Student: The target is a DUF2185 domain-containing protein from Gammaproteobacteria: MHTHLYKKEDWPFDFSDDTLAVTTKYVMNGERPIVEVLHWDDGGWQFMCNSTNDSDDGMVICMGCIFEKFPWISRFKELKSGYLSFYEIESGEWVIQEIE

The starting binder is a nanobody: EVQLVESGGGVVQPGGSLRLSCVASRIISRLLPMAWYRQTPGNQRDWLATIIGDDITKYADSVKGRFTVSRDNAKNTVYLQMNSLRPEDTALYYCRDRFNNYWGQGTLVTVSS

Modelled complex:
């Protein structure tokens, strides 16, 4: 468990900020935006750029680390397990759908 | 492109055991999550177990204590050890690569007395 720069009262979710999430090295190094957020039926989270399918580009880190870099993900606090949200270019909106 | 192949299904009596295998066609990073699901006819696929890294595991309540997920990264393989099998465990069993969101073809487990 490591220390985060944000204050604990600013943590927006109802689970521990050491909950593991999947993302890509491109998201975390700032090269690619997050365009899809998944809240899996096992409780896991994923924050994907959808620009790579190479597993060597994948990362497992804590949700707190992702929130520290991208605090705007607080918008997904109501995203229920079994659902995803993706950024739809045509509408400029995040669309929610069930994970197949 | 990753392809996943499940094997190890078969017919077993209640109380018996089976070990399912899921072999990936390309190297899957051992850090990334792999999951097992099952499906009965006319129903959605139900999540059973997830492994992250070598030993971080999660289980659905219906299988806790009876099923164990593990992986052997040298063989690029994920396993599901199923013990104390019941007739309600009869289903088509799938593995899933969560990073790339791919499914395997499934392997059938039948538990009948």
């Amino acid at each position: 468990m490591h220390t985060h720069l944000y204050k604990k009262e600013d943590w927006p979710f109802d689970f521990s900020d050491d909950t593991l999430a999947v993302t890509t090295k491109y998201v975390m190094n700032g090269e690619r935006p997050i365009v899809e957020v998944l809240h899996w039926d096992d409780g896991g989270w994923q924050f994907m750029c959808n620009s790579t399918n190479d597993s060597d580009d994948g990362m497992v880190i804590c949700m707190g680390c992702i929130f520290e870099k991208f605090p705007w993900i607080s918008r997904f606090k109501e995203l229920k397990s079994g659902y995803l949200s993706f950024y739809e270019i045509e509408s400029g909106e995040w669309v929610i759908q069930e994970i197949e | 492109e990753v392809q996943l192949v499940e094997s190890g299904g078969g017919v077993v009596q209640p109380g018996g055991s089976l070990r399912l295998s899921c072999v990936a066609s390309r190297i899957i990073s051992r850090l990334l999550p792999m999951a097992w699901y099952r499906q009965t006819p006319g129903n959605q696929r139900d999540w059973l177990a997830t492994i992250i890294g070598d030993d971080i595991t999660k289980y659905a309540d219906s299988v806790k204590g009876r099923f164990t997920v593990s992986r052997d990264n040298a063989k690029n393989t994920v396993y599901l050890q199923m013990n104390s099998l019941r007739p309600e465990d009869t289903a088509l069993y799938y593995c899933r690569d969560r990073f790339n969101n791919y499914w395997g073809q499934g392997t059938l487990v039948t538990v009948s007395s």

Where do they meet?

Tutor: Every structure and outcome here is a prediction, with no measurement behind it. Numbering runs sequentially along each chain, without an antibody scheme.

The site spans target strands carrying L20, V22, W40, Q46, M48 and V60, an acidic loop at D41 and D42, and the stretch from N53 to G58. The binder's CDR3 sets R98 against target W40, D42 and Q46, and F99 among target V22, T24, M48, S55 and G58. CDR1, CDR2 and the framework add further contacts.

Student: For the first step, is binding increased, decreased or unchanged by the binder mutation R98K?

Tutor: Predicted binding is about unchanged, so R98 stays. Lysine loses one hydrogen bond to target Q46 but keeps its backbone bond there, the packing against W40 and the salt bridge to D42. Either long, positive side chain seems to serve.

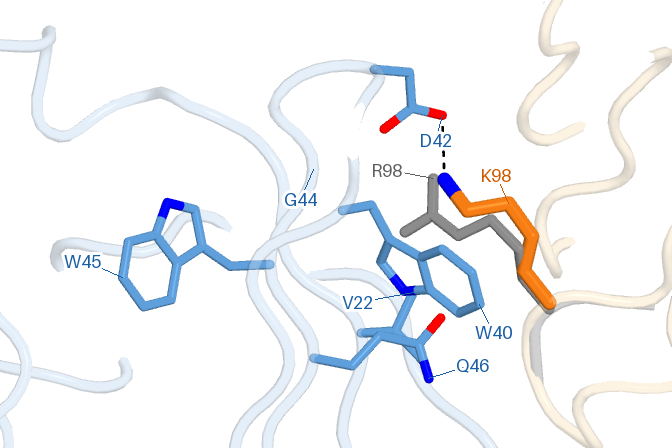
R98K near target W40, D42 and Q46, with the old side chain gray, the new one orange and target residues blue. In every panel, a dashed line is a polar contact in that particular model; the text counts only contacts that most of the models share.

Student: Compared with the best design so far, does N100S improve binding?

Tutor: No, modelled binding is on a par, and N100 stays. This CDR3 asparagine rests against target N53 and hydrogen-bonds to its backbone. Serine only grazes that residue, while binder F99 gains contact with target D54.

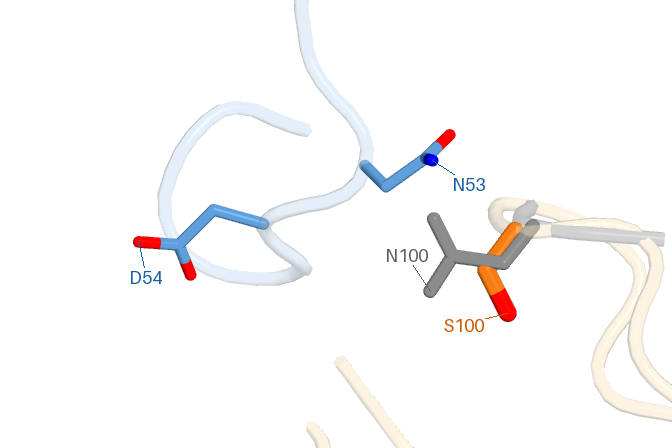
N100S beside target N53 and D54.

Student: Would R98N make the nanobody bind any differently?

Tutor: Yes, it is predicted to bind far more weakly, and no reliable pose emerges. Short, neutral asparagine cannot form the salt bridge to target D42 and probably covers W40 poorly.

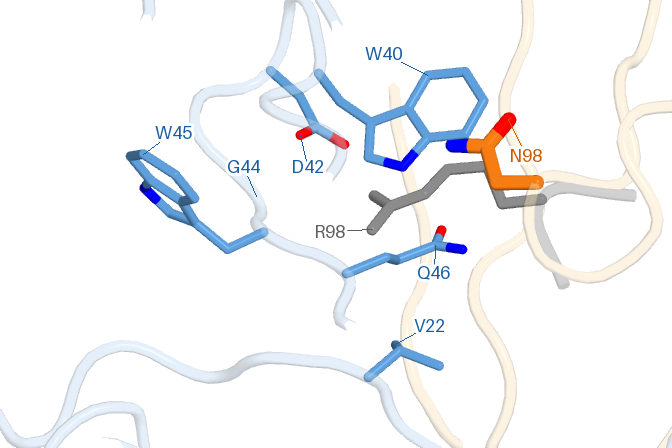
R98N with target W40, D42 and Q46.

Student: What happens to binding with F99L?

Tutor: It is expected to fall sharply, with no dependable placement of the binder. Leucine is still hydrophobic, so the ring's size and flat shape may be what suits the surface around target V22, T24 and M48.

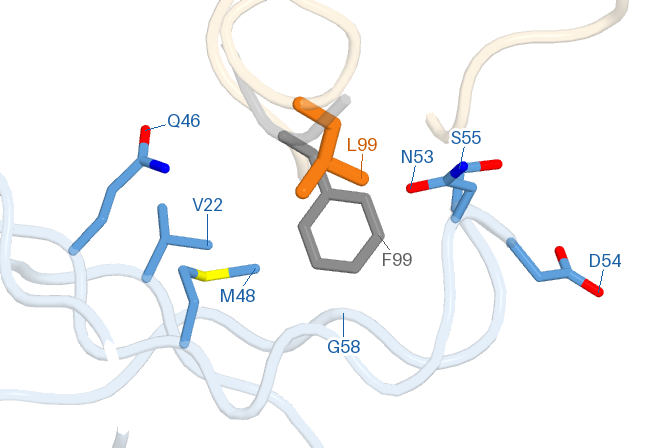
F99L with target V22, M48, S55 and G58.

Student: Tighter or looser after F99K?

Tutor: Far looser in the prediction, and the pose is uncertain. Lysine removes the ring and would bring a charge near target V22 and M48, where shedding water is probably costly.

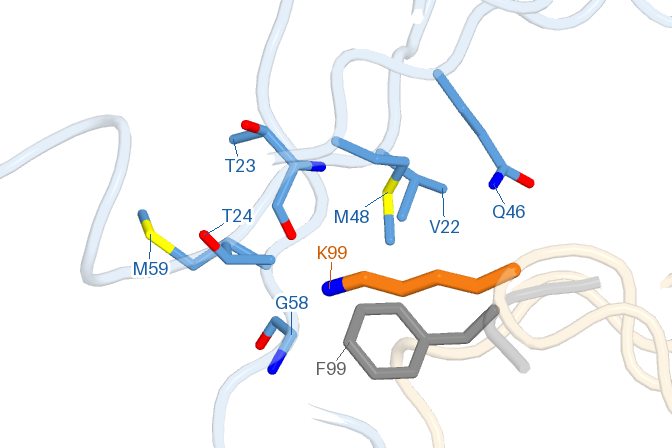
F99K overlaid on the earlier design's pose, with target V22, T24 and M48.

Student: How would R98G change the interaction?

Tutor: It would greatly weaken the computed binding. The binder sits differently, with the glycine backbone hydrogen-bonding to target R75. Without a side chain to engage target W40 and D42, the original arrangement apparently loses an anchor.

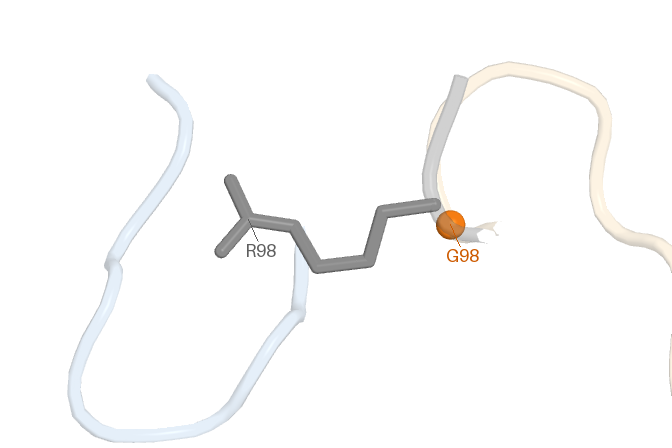
R98G, with the earlier binder overlaid on the variant's pose.

Student: How would you classify the effect of N100V?

Tutor: Predicted binding is essentially unchanged, so the starting design stands. Valine still leans on target N53 but cannot make asparagine's hydrogen bond. Together with the serine result, that suggests the bond is dispensable.

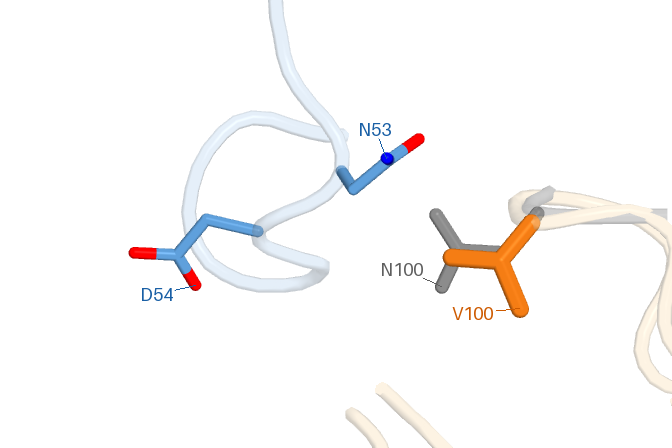
N100V beside target N53 and D54.

Student: Do L31Q and F99N together improve on the best design so far?

Tutor: No, predicted binding declines steeply, leaving no trustworthy pose. Binder L31, in CDR1, only brushes target V60, so losing the well-packed ring is the likelier cause, though this step cannot separate the mutations.

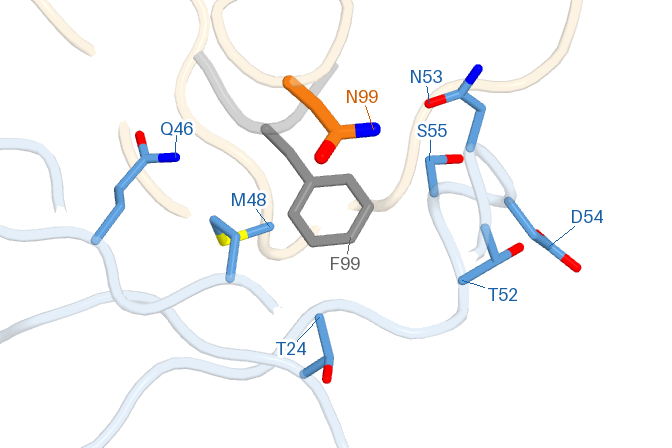
F99N with target T24, M48 and S55.

Student: Would I52T make any difference?

Tutor: Yes, modelled binding is stronger, and I52T is carried forward. In CDR2, isoleucine contacts target L20 and V60, while threonine here keeps only V60. A smaller, more polar residue may sit more comfortably, but the contacts don't explain the gain.

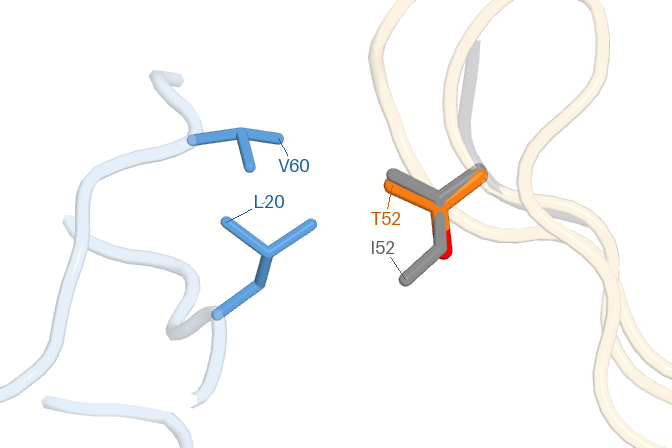
I52T beside target L20 and V60.

Student: What happens when R98L and N100H are added?

Tutor: Predicted binding drops a long way, and the binder has no convincing placement. Leucine cannot pair with the charge on target D42. Since binder position 100 tolerates other replacements, R98L is the main suspect, but histidine could contribute.

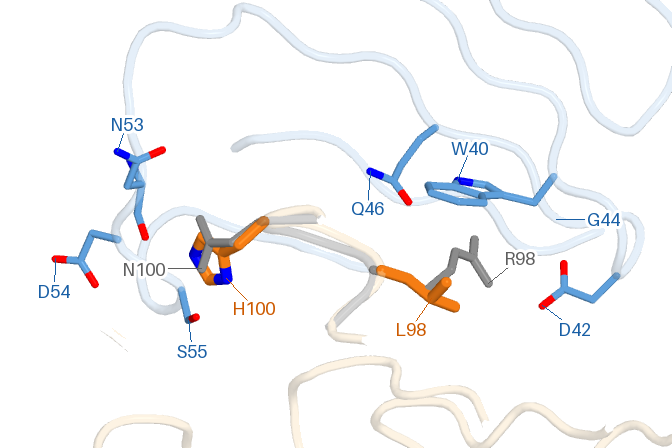
R98L and N100H overlaid on the earlier design's pose, with target W40, D42, Q46 and N53.

Student: Tighter or looser with P33L?

Tutor: Tighter, as modelled, so it joins I52T in the best design so far. Both proline and leucine touch target V22, but contacts shift elsewhere. Binder S29 gains hydrogen bonds to target D54 and the backbone of S55 and D56, while binder L32 leaves target S55 and binder Y37 leaves target D41. Removing proline's backbone constraint may let CDR1 settle better.

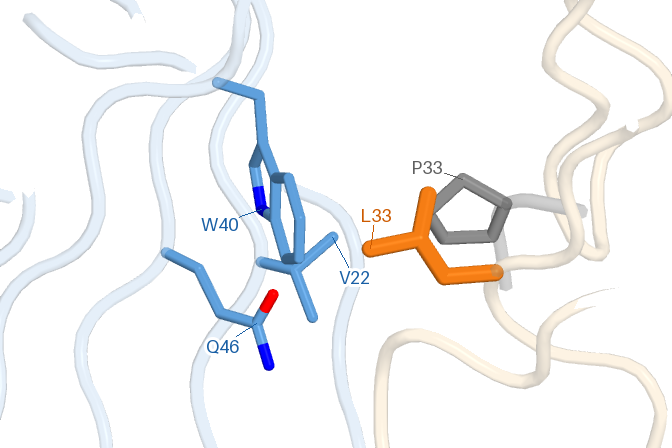
P33L with target V22, W40 and Q46.

Student: How would S29G plus L33Y change the interaction?

Tutor: They would strengthen predicted binding, and both are kept. Where leucine meets only target V22, tyrosine also reaches L20, W40 and Q46. Glycine gives up serine's hydrogen bonds, but binder I28 now rests on target D54 and bonds through its backbone to S55. Some packing is lost, including binder F99 against target V22. The broad ring plausibly covers the strands better, and glycine may help the loop adjust, but neither can take sole credit.

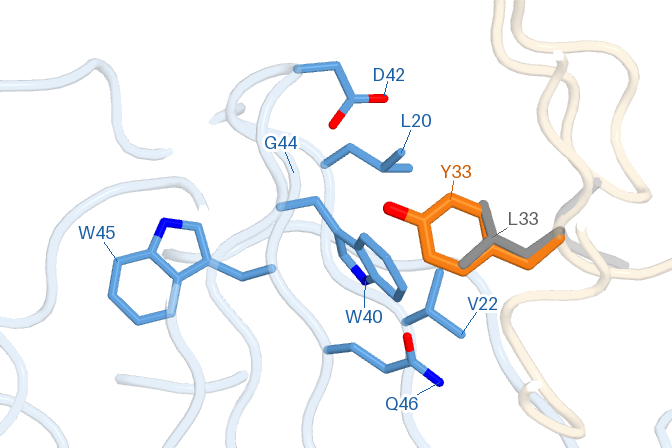
L33Y with target L20, V22, W40 and Q46.

Student: In this background, does R98K increase binding, decrease it or leave it unchanged?

Tutor: Computed binding is about unchanged, and arginine stays. It now forms salt bridges with both target D41 and D42. Lysine keeps the one to D42, along with the W40 and Q46 contacts, so one salt bridge may suffice.

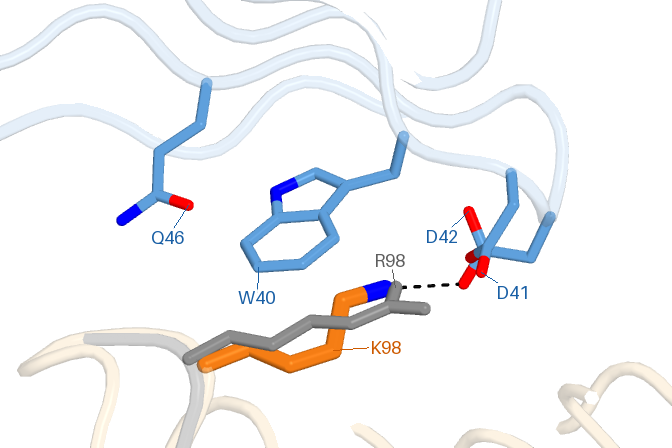
R98K with target W40, D41, D42 and Q46.

Student: Does I28L bind better than the best design so far?

Tutor: No, the two are predicted to be level, so I28 remains. Leucine loses the packing against target D54 but preserves the hydrogen bonds to S55. Those use the binder's backbone, which may explain the tolerance.

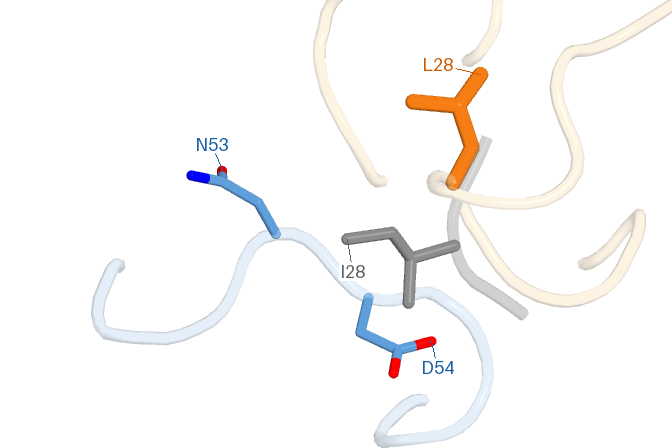
I28L beside target N53 and D54.

Student: Would R96W alter binding?

Tutor: Yes, it is predicted to be much weaker. Either residue at this CDR3 position contacts target W40, but with tryptophan, binder Y33 loses target W40 and Q46, and binder I28 loses target D54. The bulky ring seems to disturb the surrounding fit, despite new contacts elsewhere.

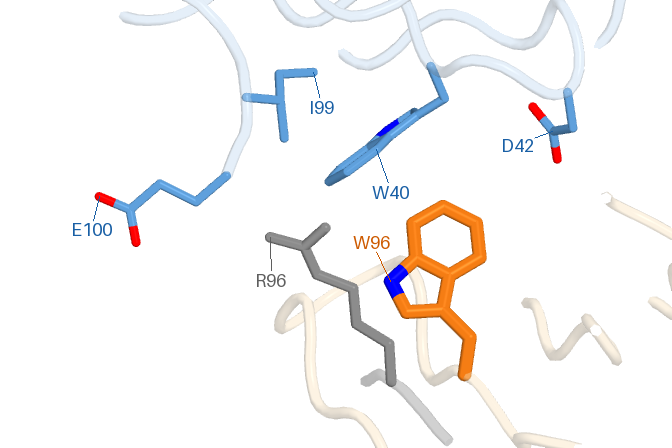
R96W with target W40, D42, I99 and E100.

Student: What happens in the R98A variant?

Tutor: Binding is expected to go down. Alanine retains contact with target W40 and the backbone bond to Q46, but loses the salt bridges to D41 and D42. That points to the charge mattering here, and a new salt bridge from binder R30 to target D56 apparently cannot compensate.

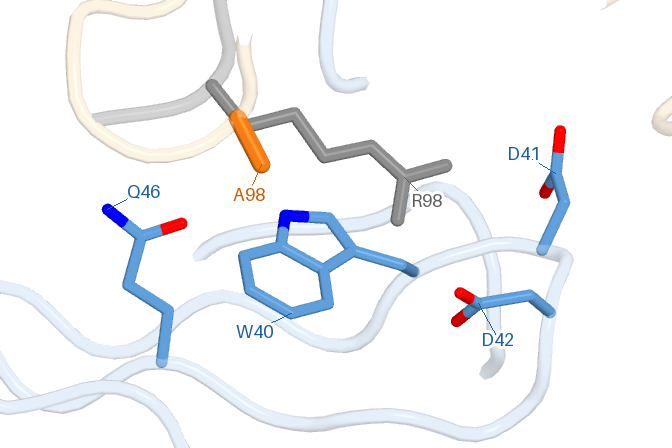
R98A with target W40, D41, D42 and Q46.

Student: Tighter or looser after L32M?

Tutor: Neither, by the prediction, so L32 stays in CDR1. Leucine lies against target G58 and V60, and methionine adds M59. Other contacts come and go, with binder Y33 losing target L20, so the changes may cancel.

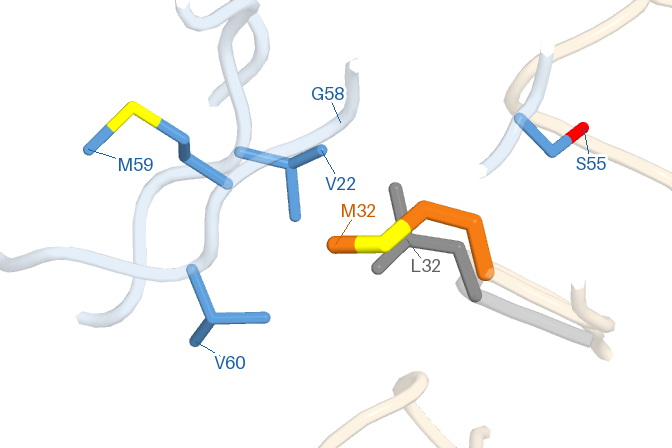
L32M with target G58, M59 and V60.

Student: How would F99Q affect the interaction?

Tutor: It would weaken modelled binding. Phenylalanine contacts target T24, M48, D54, S55 and G58, whereas glutamine keeps only S55. Binder I28 also loses a backbone bond to target S55. A flexible, polar amide seems a poor substitute for the ring.

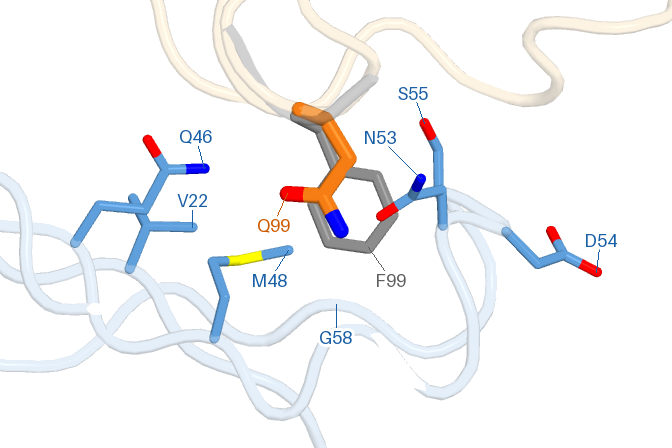
F99Q with target M48, D54, S55 and G58.

Student: Which design is best overall?

Tutor: The one carrying S29G, P33Y and I52T, with position 33 reached by way of leucine. Its predicted binding is far better than the starting design's, and its interface is modelled with confidence: EVQLVESGGGVVQPGGSLRLSCVASRIIGRLLYMAWYRQTPGNQRDWLATITGDDITKYADSVKGRFTVSRDNAKNTVYLQMNSLRPEDTALYYCRDRFNNYWGQGTLVTVSS

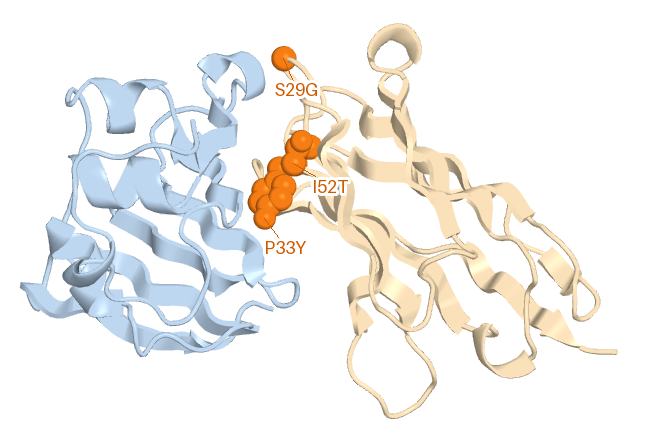
The final complex, with the target pale blue, the binder pale orange and the mutations S29G, P33Y and I52T as orange spheres.

Student: So what does this target want from a binder?

Tutor: The predictions favor two CDR3 anchors. One is a long, positive side chain at 98, arginine or lysine, lying against target W40 and pairing with D42. The other is phenylalanine at 99, against target T24, M48 and G58.

Around them, they favor tyrosine at binder 33 over the target's strands, together with glycine at 29, in a CDR1 whose backbone bonds to target S55. Threonine is preferred to isoleucine at binder 52, beside target V60. Binder Y37, W47, T50 and K58 line the target's acidic loop, though no step tests them.

Binder positions 28, 32 and 100 accept the single mutations tried, without predicted gain. The predictions argue against removing the charge at 98, replacing the ring at 99 with an aliphatic, polar or charged side chain, and putting bulky tryptophan at 96.